# Stepwise changes to a minibinder against an Aha1-like domain

The target was a bacterial Activator of Hsp90 ATPase homologue 1/2-like C-terminal domain-containing protein.

Target sequence: MESVINKDTKTLVITAEFDAGRDMVWRALTERDLMRQWYFDLAEFRAEVGFKFEFWAGDDHGKRWKHLCEVTDVEPETKIGYTWKYDGYSGISHVLFELFDAKGGTLLKLTHSGIDTFPADVPELALHNFETGWNHIIDNSLKNFLEKK

Starting minibinder: SPLTPFDQMYALFRAFMRNPGPEARRDAAEQGRIVLENIDQLDPRRREAARWMYDTMIARIRQ

The predicted pose of the binder on its target:
Amino acid sequence: MESVINKDTKTLVITAEFDAGRDMVWRALTERDLMRQWYFDLAEFRAEVGFKFEFWAGDDHGKRWKHLCEVTDVEPETKIGYTWKYDGYSGISHVLFELFDAKGGTLLKLTHSGIDTFPADVPELALHNFETGWNHIIDNSLKNFLEKK
Amino acid sequence: SPLTPFDQMYALFRAFMRNPGPEARRDAAEQGRIVLENIDQLDPRRREAARWMYDTMIARIRQ
């Protein structure tokens, strides 16, 4: 797994390779019953442009953050993307998962852009904290979930 | 299947990002440029991703 911060565009990119095929990785990213096992516990998810969803997730200090999202990109087994903002805070970011066939499995490329639109005086919303969070989610939680399948 | 230019660029990218020593930096510059000359045969998504991988390696070499 590799993570890259582009300081000029304020964009975080993570690349990770999985032995699982694109069909299995796609299901892990879009099926609510699978997502709750490694990602976040969403009440509902549909891979349909315009679908809105929200969820609460805690940080390491016990604060809970209400995420507000809307699906913007859907191409089965290829890409899923959505806006990503926080209730009570200014700014709106965008998360895009892209899947590519790679020798022996699937390459996932996660792009999180617009993080710099979040308030600069809220350190939990800084690029580095998103990098740390995504690294754990992708290289630990998703990897372990897919290896058990 | 033979390795595509996308597979080749990803292999260079992964090796460089994990251990950016003098040999990996040289391979990224020399072999990455050669692979980049062959990415036009890829679909637009893979072409864009492969170009991003190359540009990322070059930016770190030049820092």

All structures and effects on binding were computed with a model rather than measured.

## Step 1: R14Y

R14Y was predicted to impair binding severely. Arg14, on binder helix 1, had formed a salt bridge with target Glu17, and with tyrosine there the binder could not be placed reliably. A neutral ring cannot replace that charge pairing, which probably explained the loss. The starting design remained the baseline.

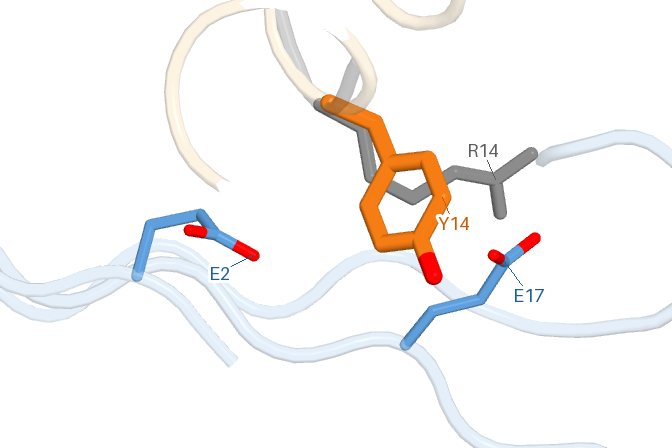
R14Y overlaid on the earlier pose, with the old side chain gray, the new one orange, and target Glu2 and Glu17 blue. These views use one predicted model apiece and draw its polar contacts as dashes; the text counts only contacts that most of the models share.

## Step 2: R46F, M53I and R60E

With R46F, M53I and R60E, all on helix 3, the modelled interaction got much weaker. Binder Arg46 had rested against target Phe100, while Met53 had only grazed target Leu107, and Arg60 target Ser3 and Val4. No dependable complex emerged, so the damage could not be traced to a particular contact or change.

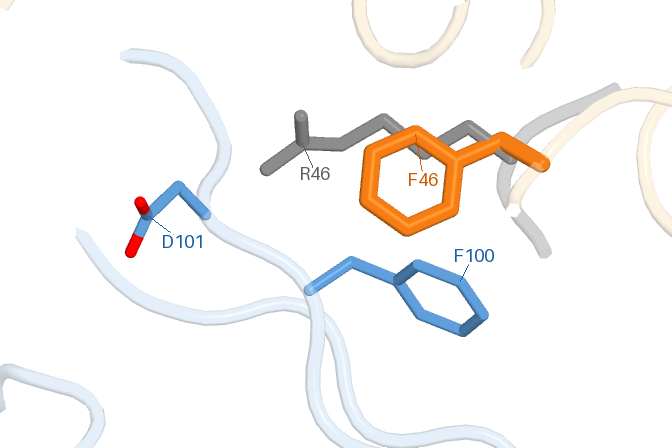
R46F overlaid on the earlier pose, beside target Phe100 and Asp101.

## Step 3: R14E

R14E gave a far poorer predicted binder, with no convincing bound position. The change put a negative charge where arginine had paired with target Glu17, probably turning attraction into repulsion. Together with step 1, it suggested that this acidic patch needed a positive partner.

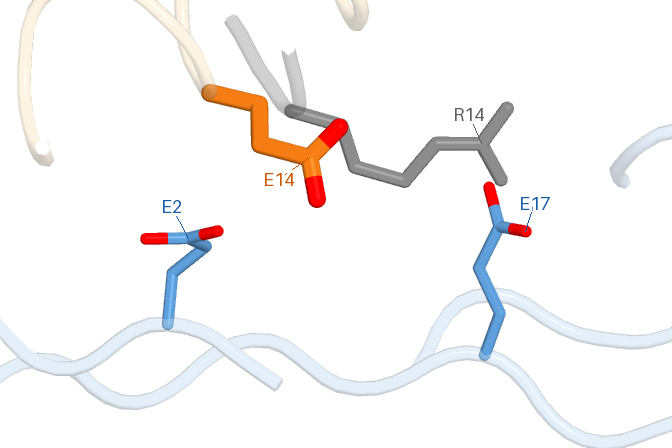
R14E near target Glu2 and Glu17.

## Step 4: F6Y, Y10W, R46S and R60F

The modelled interface deteriorated sharply under F6Y, Y10W, R46S and R60F. In the baseline, binder Phe6 lay against target Phe100 and Leu107, and binder Tyr10 against target Glu17 and Leu107. An added hydroxyl and a larger ring may have fitted this largely nonpolar patch badly. However, both arginines were replaced too, and the variant's placement was too uncertain to check the idea.

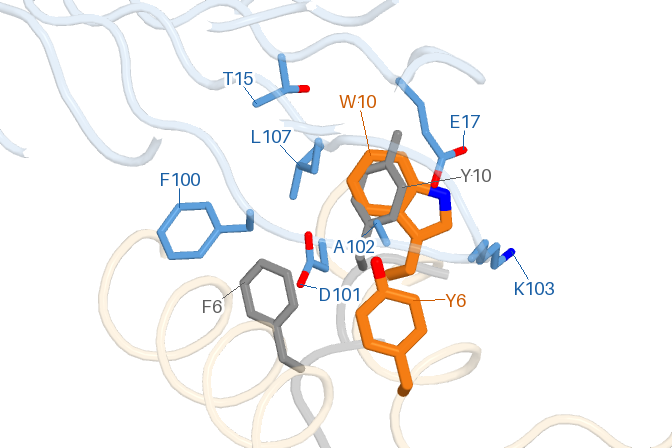
Y10W and F6Y among target residues including Glu17, Phe100 and Leu107.

## Step 5: M17R

M17R made the modelled interaction much weaker. Binder Met17 had leaned on target Glu2. The arginine formed salt bridges with target Glu2 and Glu17 and a hydrogen bond to the backbone of target Met1, and binder Arg60 also paired with Glu2.

Meanwhile, binder Arg18 lost its own bridge to target Glu2, and binder Leu3 and Phe6 lost their packing against target Lys103 and Leu107, respectively. The new charge pairs apparently came at the expense of a better overall fit.

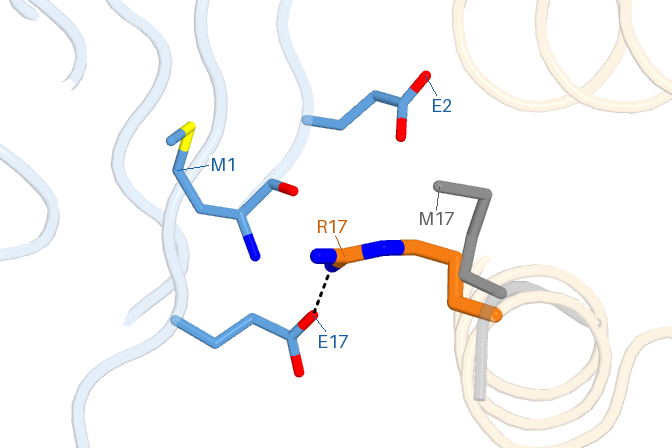
M17R with target Met1, Glu2 and Glu17, the old binder overlaid on the new pose.

## Step 6: F6Y, R14N and M53Y

Combining F6Y, R14N and M53Y was predicted to impair binding heavily, and left no trustworthy complex. Asparagine removed the charge that had paired with target Glu17, a plausible cause given steps 1 and 3. The effects of the tyrosines, both at positions near target Leu107, could not be separated from it.

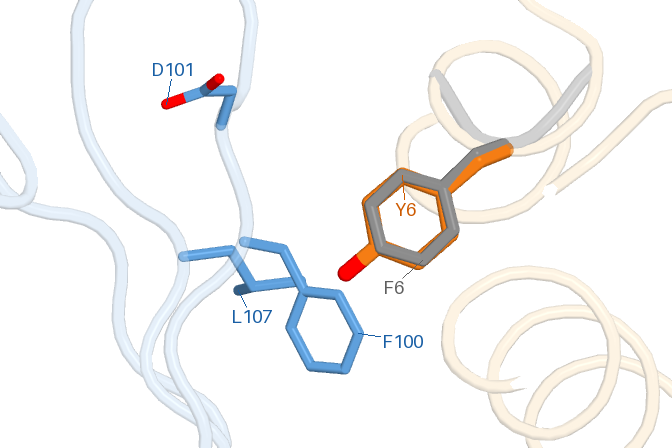
F6Y overlaid on the earlier pose, with target Phe100, Asp101 and Leu107.

## Step 7: R46E

R46E produced a better predicted binder and became the new baseline. Arginine had packed against target Phe100, whereas glutamate hardly reached it, so direct contacts did not explain the gain. One possibility was that an acid eased repulsion within this arginine-rich stretch of binder helix 3.

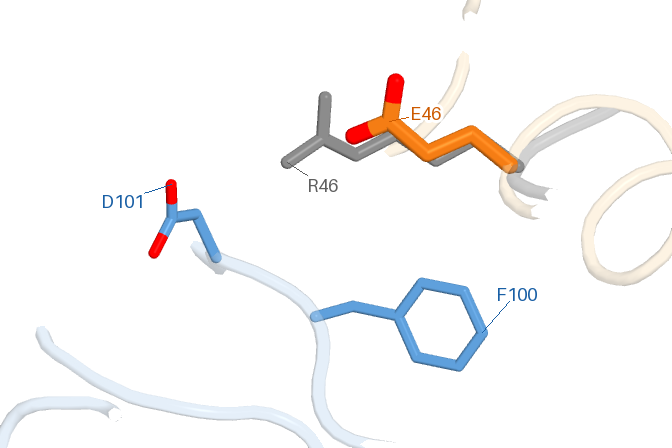
R46E beside target Phe100 and Asp101.

## Step 8: Y10F, R18Q and A49G

After Y10F, R18Q and A49G, the modelled interface deteriorated badly, and the binder had no reliable placement. The changes removed a hydroxyl that had hydrogen-bonded to target Glu17, a charge that had paired with target Glu2, and a methyl group that had touched target Phe100. Glycine also tends to destabilize helices. Any of these could have contributed.

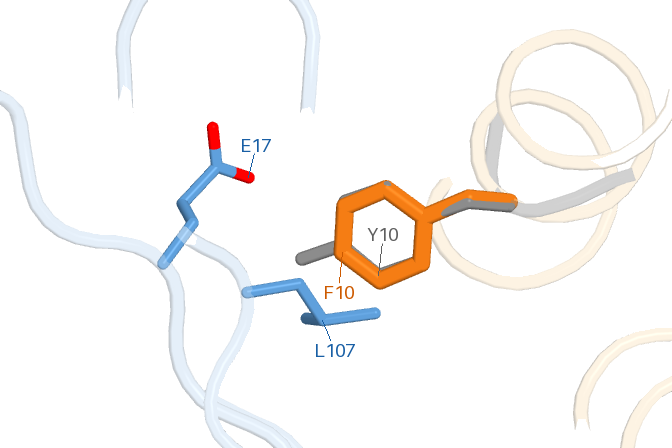
Y10F overlaid on the earlier pose, near target Glu17 and Leu107.

## Step 9: L36V

L36V was predicted to impair binding. Neither leucine nor valine at this helix 2 position kept a steady contact with the target. Even so, binder Arg45 lost its packing against target Thr78 and Phe100 and its hydrogen bond to the backbone of target Leu99. The shorter, beta-branched side chain may have altered how helix 2 supported helix 3. Leucine was retained.

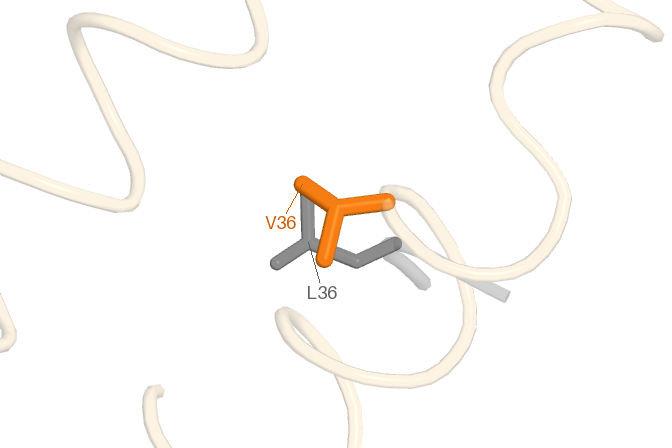
L36V, with no target residue close enough to be drawn.

## Step 10: Y10F, F13Y and A49M

With Y10F, F13Y and A49M, the modelled interaction got stronger, and all three joined R46E in the baseline. Binder Phe10 gave up the hydrogen bond to target Glu17 but kept its packing and also reached target Ala102. Binder Tyr13 stayed against target Glu2 while adding packing and a hydrogen bond with target Thr15.

Binder Met49 extended beyond alanine's contact with target Phe100 to Leu107 and Lys109, suggesting that a long, flexible, nonpolar chain filled available space. No single change could be given the credit.

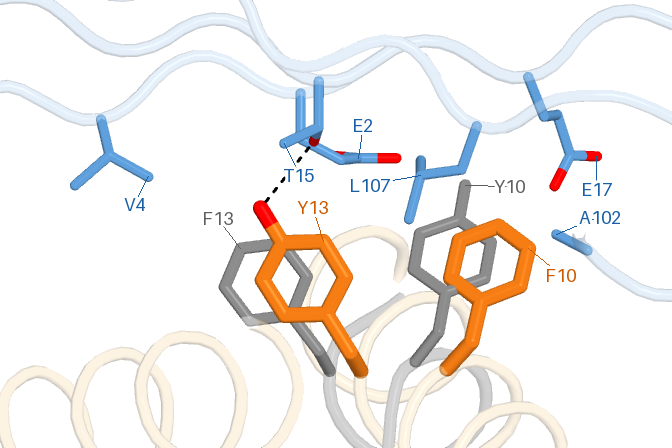
Y10F and F13Y among target residues including Glu2, Thr15, Glu17 and Ala102.

## Step 11: R14Y, M17N, R45Q and M53E

The variant carrying R14Y, M17N, R45Q and M53E was a much poorer predicted binder, without a credible bound arrangement. It lacked both the arginine that had bridged to target Glu17 and the one that had bonded to the backbone of target Leu99. Polar groups also replaced the methionines near target Glu2 and Leu107. R14Y had been damaging alone and may have been enough here.

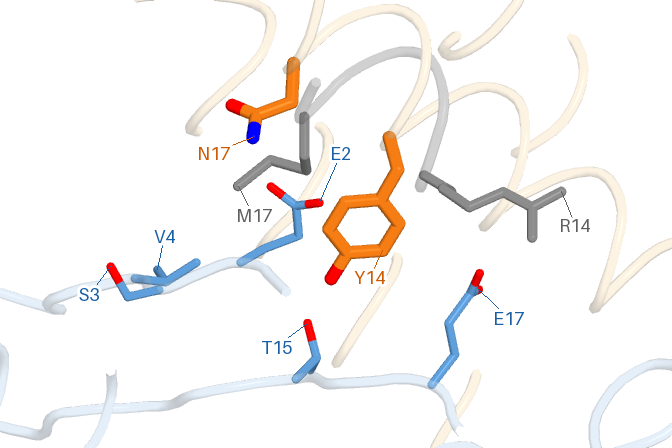
R14Y and M17N overlaid on the earlier pose, near target Glu2, Val4 and Glu17.

## Step 12: M17E, E46Y, M49F and M53R

M17E, E46Y, M49F and M53R together weakened the modelled interaction greatly. The set placed an acid where methionine had touched target Glu2, removed the glutamate gained in step 7, and introduced a rigid ring and a positive charge near target Leu107 and Lys109. Repulsion and crowding were both plausible, but there was no dependable structure to distinguish them.

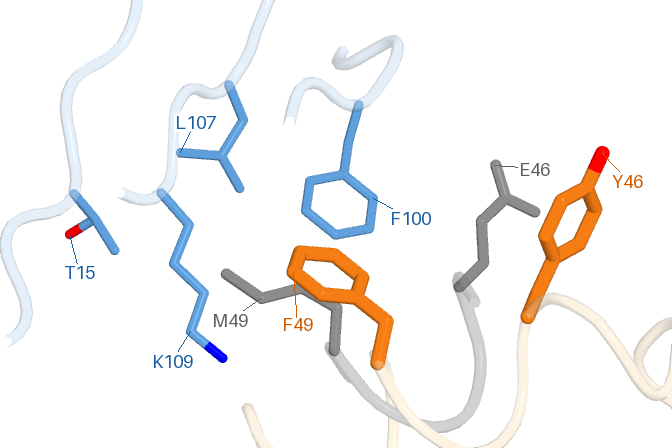
M49F and E46Y overlaid on the earlier pose, near target Phe100, Leu107 and Lys109.

## Step 13: F6N, M49I and T56V

Predicted binding was severely impaired by F6N, M49I and T56V, and the binder's position became uncertain. Asparagine removed the ring that had covered target Phe100 and Leu107, and isoleucine probably lacked methionine's reach across the same patch. Valine resembled in shape the threonine that had touched target Val4, but its effect was not isolated.

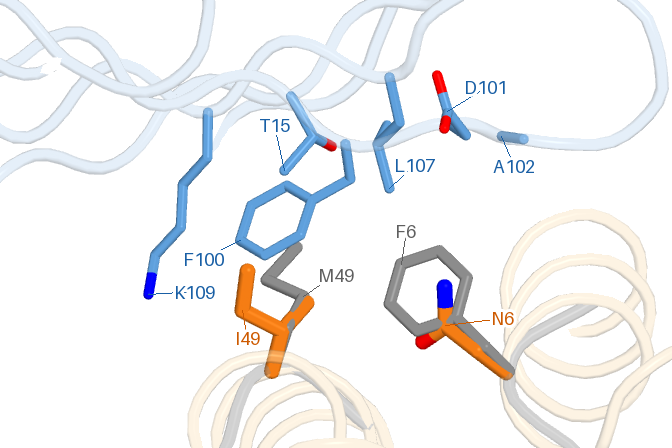
M49I and F6N among target residues including Phe100, Leu107 and Lys109.

## Step 14: M17I, E23D, Q31F and I39R

The modelled interface improved with M17I, E23D, Q31F and I39R, and all four entered the baseline. Only Ile17 made steady contact, keeping target Glu2 and adding target Val4, a natural partner for a branched hydrocarbon. Binder Asp23, in a loop, and Phe31 and Arg39, on helix 2, could have acted indirectly.

Elsewhere, binder Asp7 gained a contact with target Ala102, and binder Arg14 with target Glu2. Binder Phe10 exchanged target Ala102 for Thr15, while binder Tyr13 lost its Glu2 contact and its Thr15 hydrogen bond. Helix 1 seemed to have resettled, so the gain could not be assigned to M17I alone.

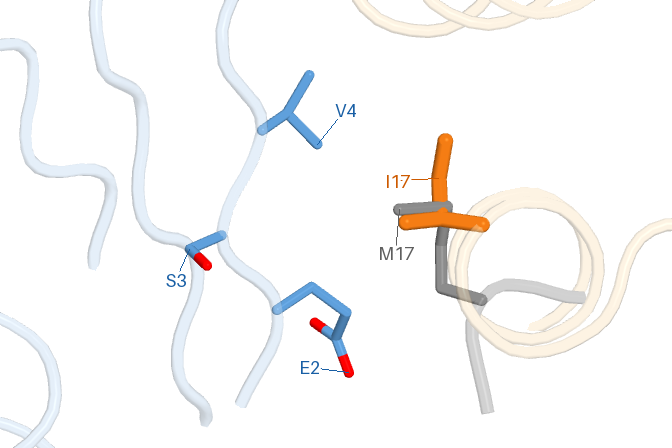
M17I beside target Glu2, Ser3 and Val4.

## Step 15: R14I, R45K, M49Q and Q63I

R14I, R45K, M49Q and Q63I yielded a far poorer predicted binder that could not be positioned with confidence. Losing the salt bridge to target Glu17 was again a likely cause. Lysine may also have failed to reproduce arginine's bond to the target Leu99 backbone, and glutamine brought polarity toward target Phe100. Binder Gln63 had only brushed target Lys7.

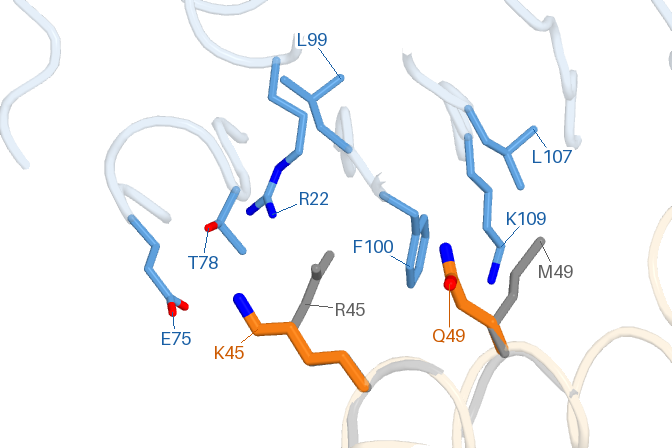
R45K and M49Q overlaid on the earlier pose, near target Thr78, Leu99, Phe100 and Lys109.

## Step 16: F6I

With F6I, the modelled interaction got weaker. Phenylalanine had packed against target Phe100 and Leu107, whereas isoleucine merely skimmed target Asp101. Being hydrophobic was apparently not enough without the ring's reach and flat surface, and binder Phe6 stayed.

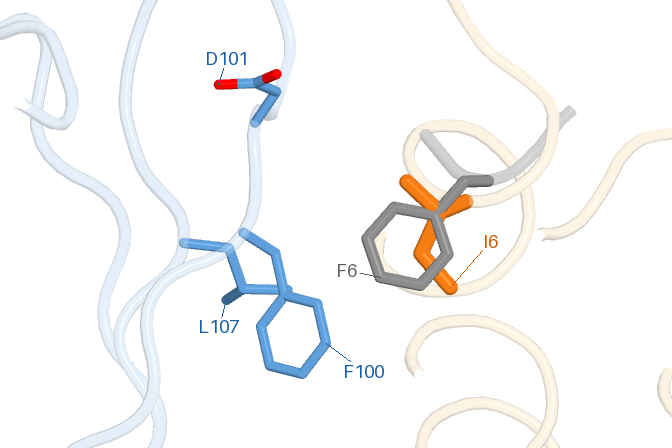
F6I with target Phe100, Asp101 and Leu107.

## Step 17: F10Y

F10Y left predicted binding essentially unchanged. Both rings lay against target Thr15, Glu17 and Leu107, and tyrosine added a hydrogen bond to Thr15. That bond may only have repaid the cost of taking the hydroxyl out of water. The baseline kept Phe10.

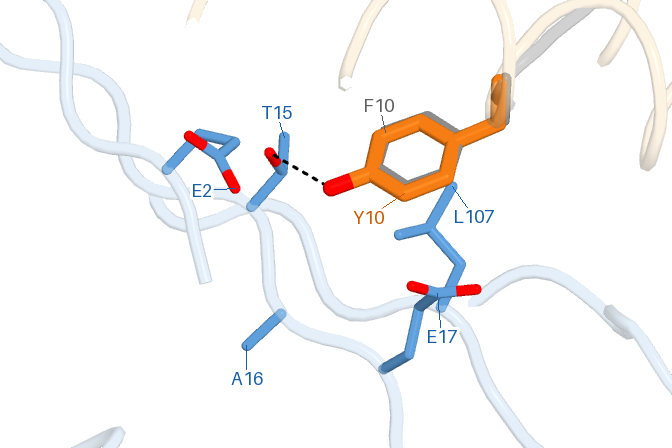
F10Y among target residues including Thr15, Glu17 and Leu107.

## The final design

The best design came from step 14 and carried Y10F, F13Y, M17I, E23D, Q31F, I39R, R46E and A49M. It was a far better predicted binder than the start, with a confidently modelled interface.

Final sequence: SPLTPFDQMFALYRAFIRNPGPDARRDAAEFGRIVLENRDQLDPREREMARWMYDTMIARIRQ

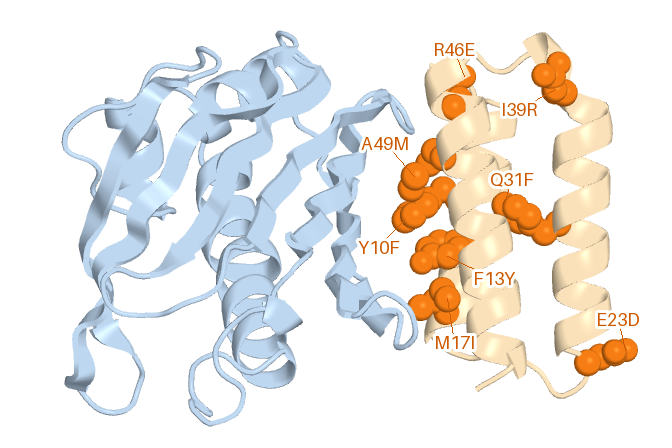
The whole final complex, with the target pale blue, the binder pale orange, and side chains differing from the start as orange spheres.

## What this target wants from a binder

The predictions favored nonpolar side chains from helices 1 and 3 covering the target's strands. Binder position 6 did best with phenylalanine against target Phe100 and Leu107, while position 10 accepted phenylalanine or tyrosine. Flexible Met49 and branched Ile17 suited the binder, although both arrived with other changes. Binder Trp52, never varied, covered target Val13, Thr15 and Lys109, and binder Thr56 met target Val4.

Around that packing, the predictions favored binder arginines: most clearly Arg14 opposite target Glu17, and, on evidence from combined changes, Arg18 at target Glu2 and Arg45 at the target Leu99 backbone. Binder position 46 did better with glutamate than with arginine.

The predictions argued against removing the binder's positive charge at 14, losing the ring at 6, adding a competing arginine at 17, or shortening Leu36 to valine, even though it made no steady contact with the target.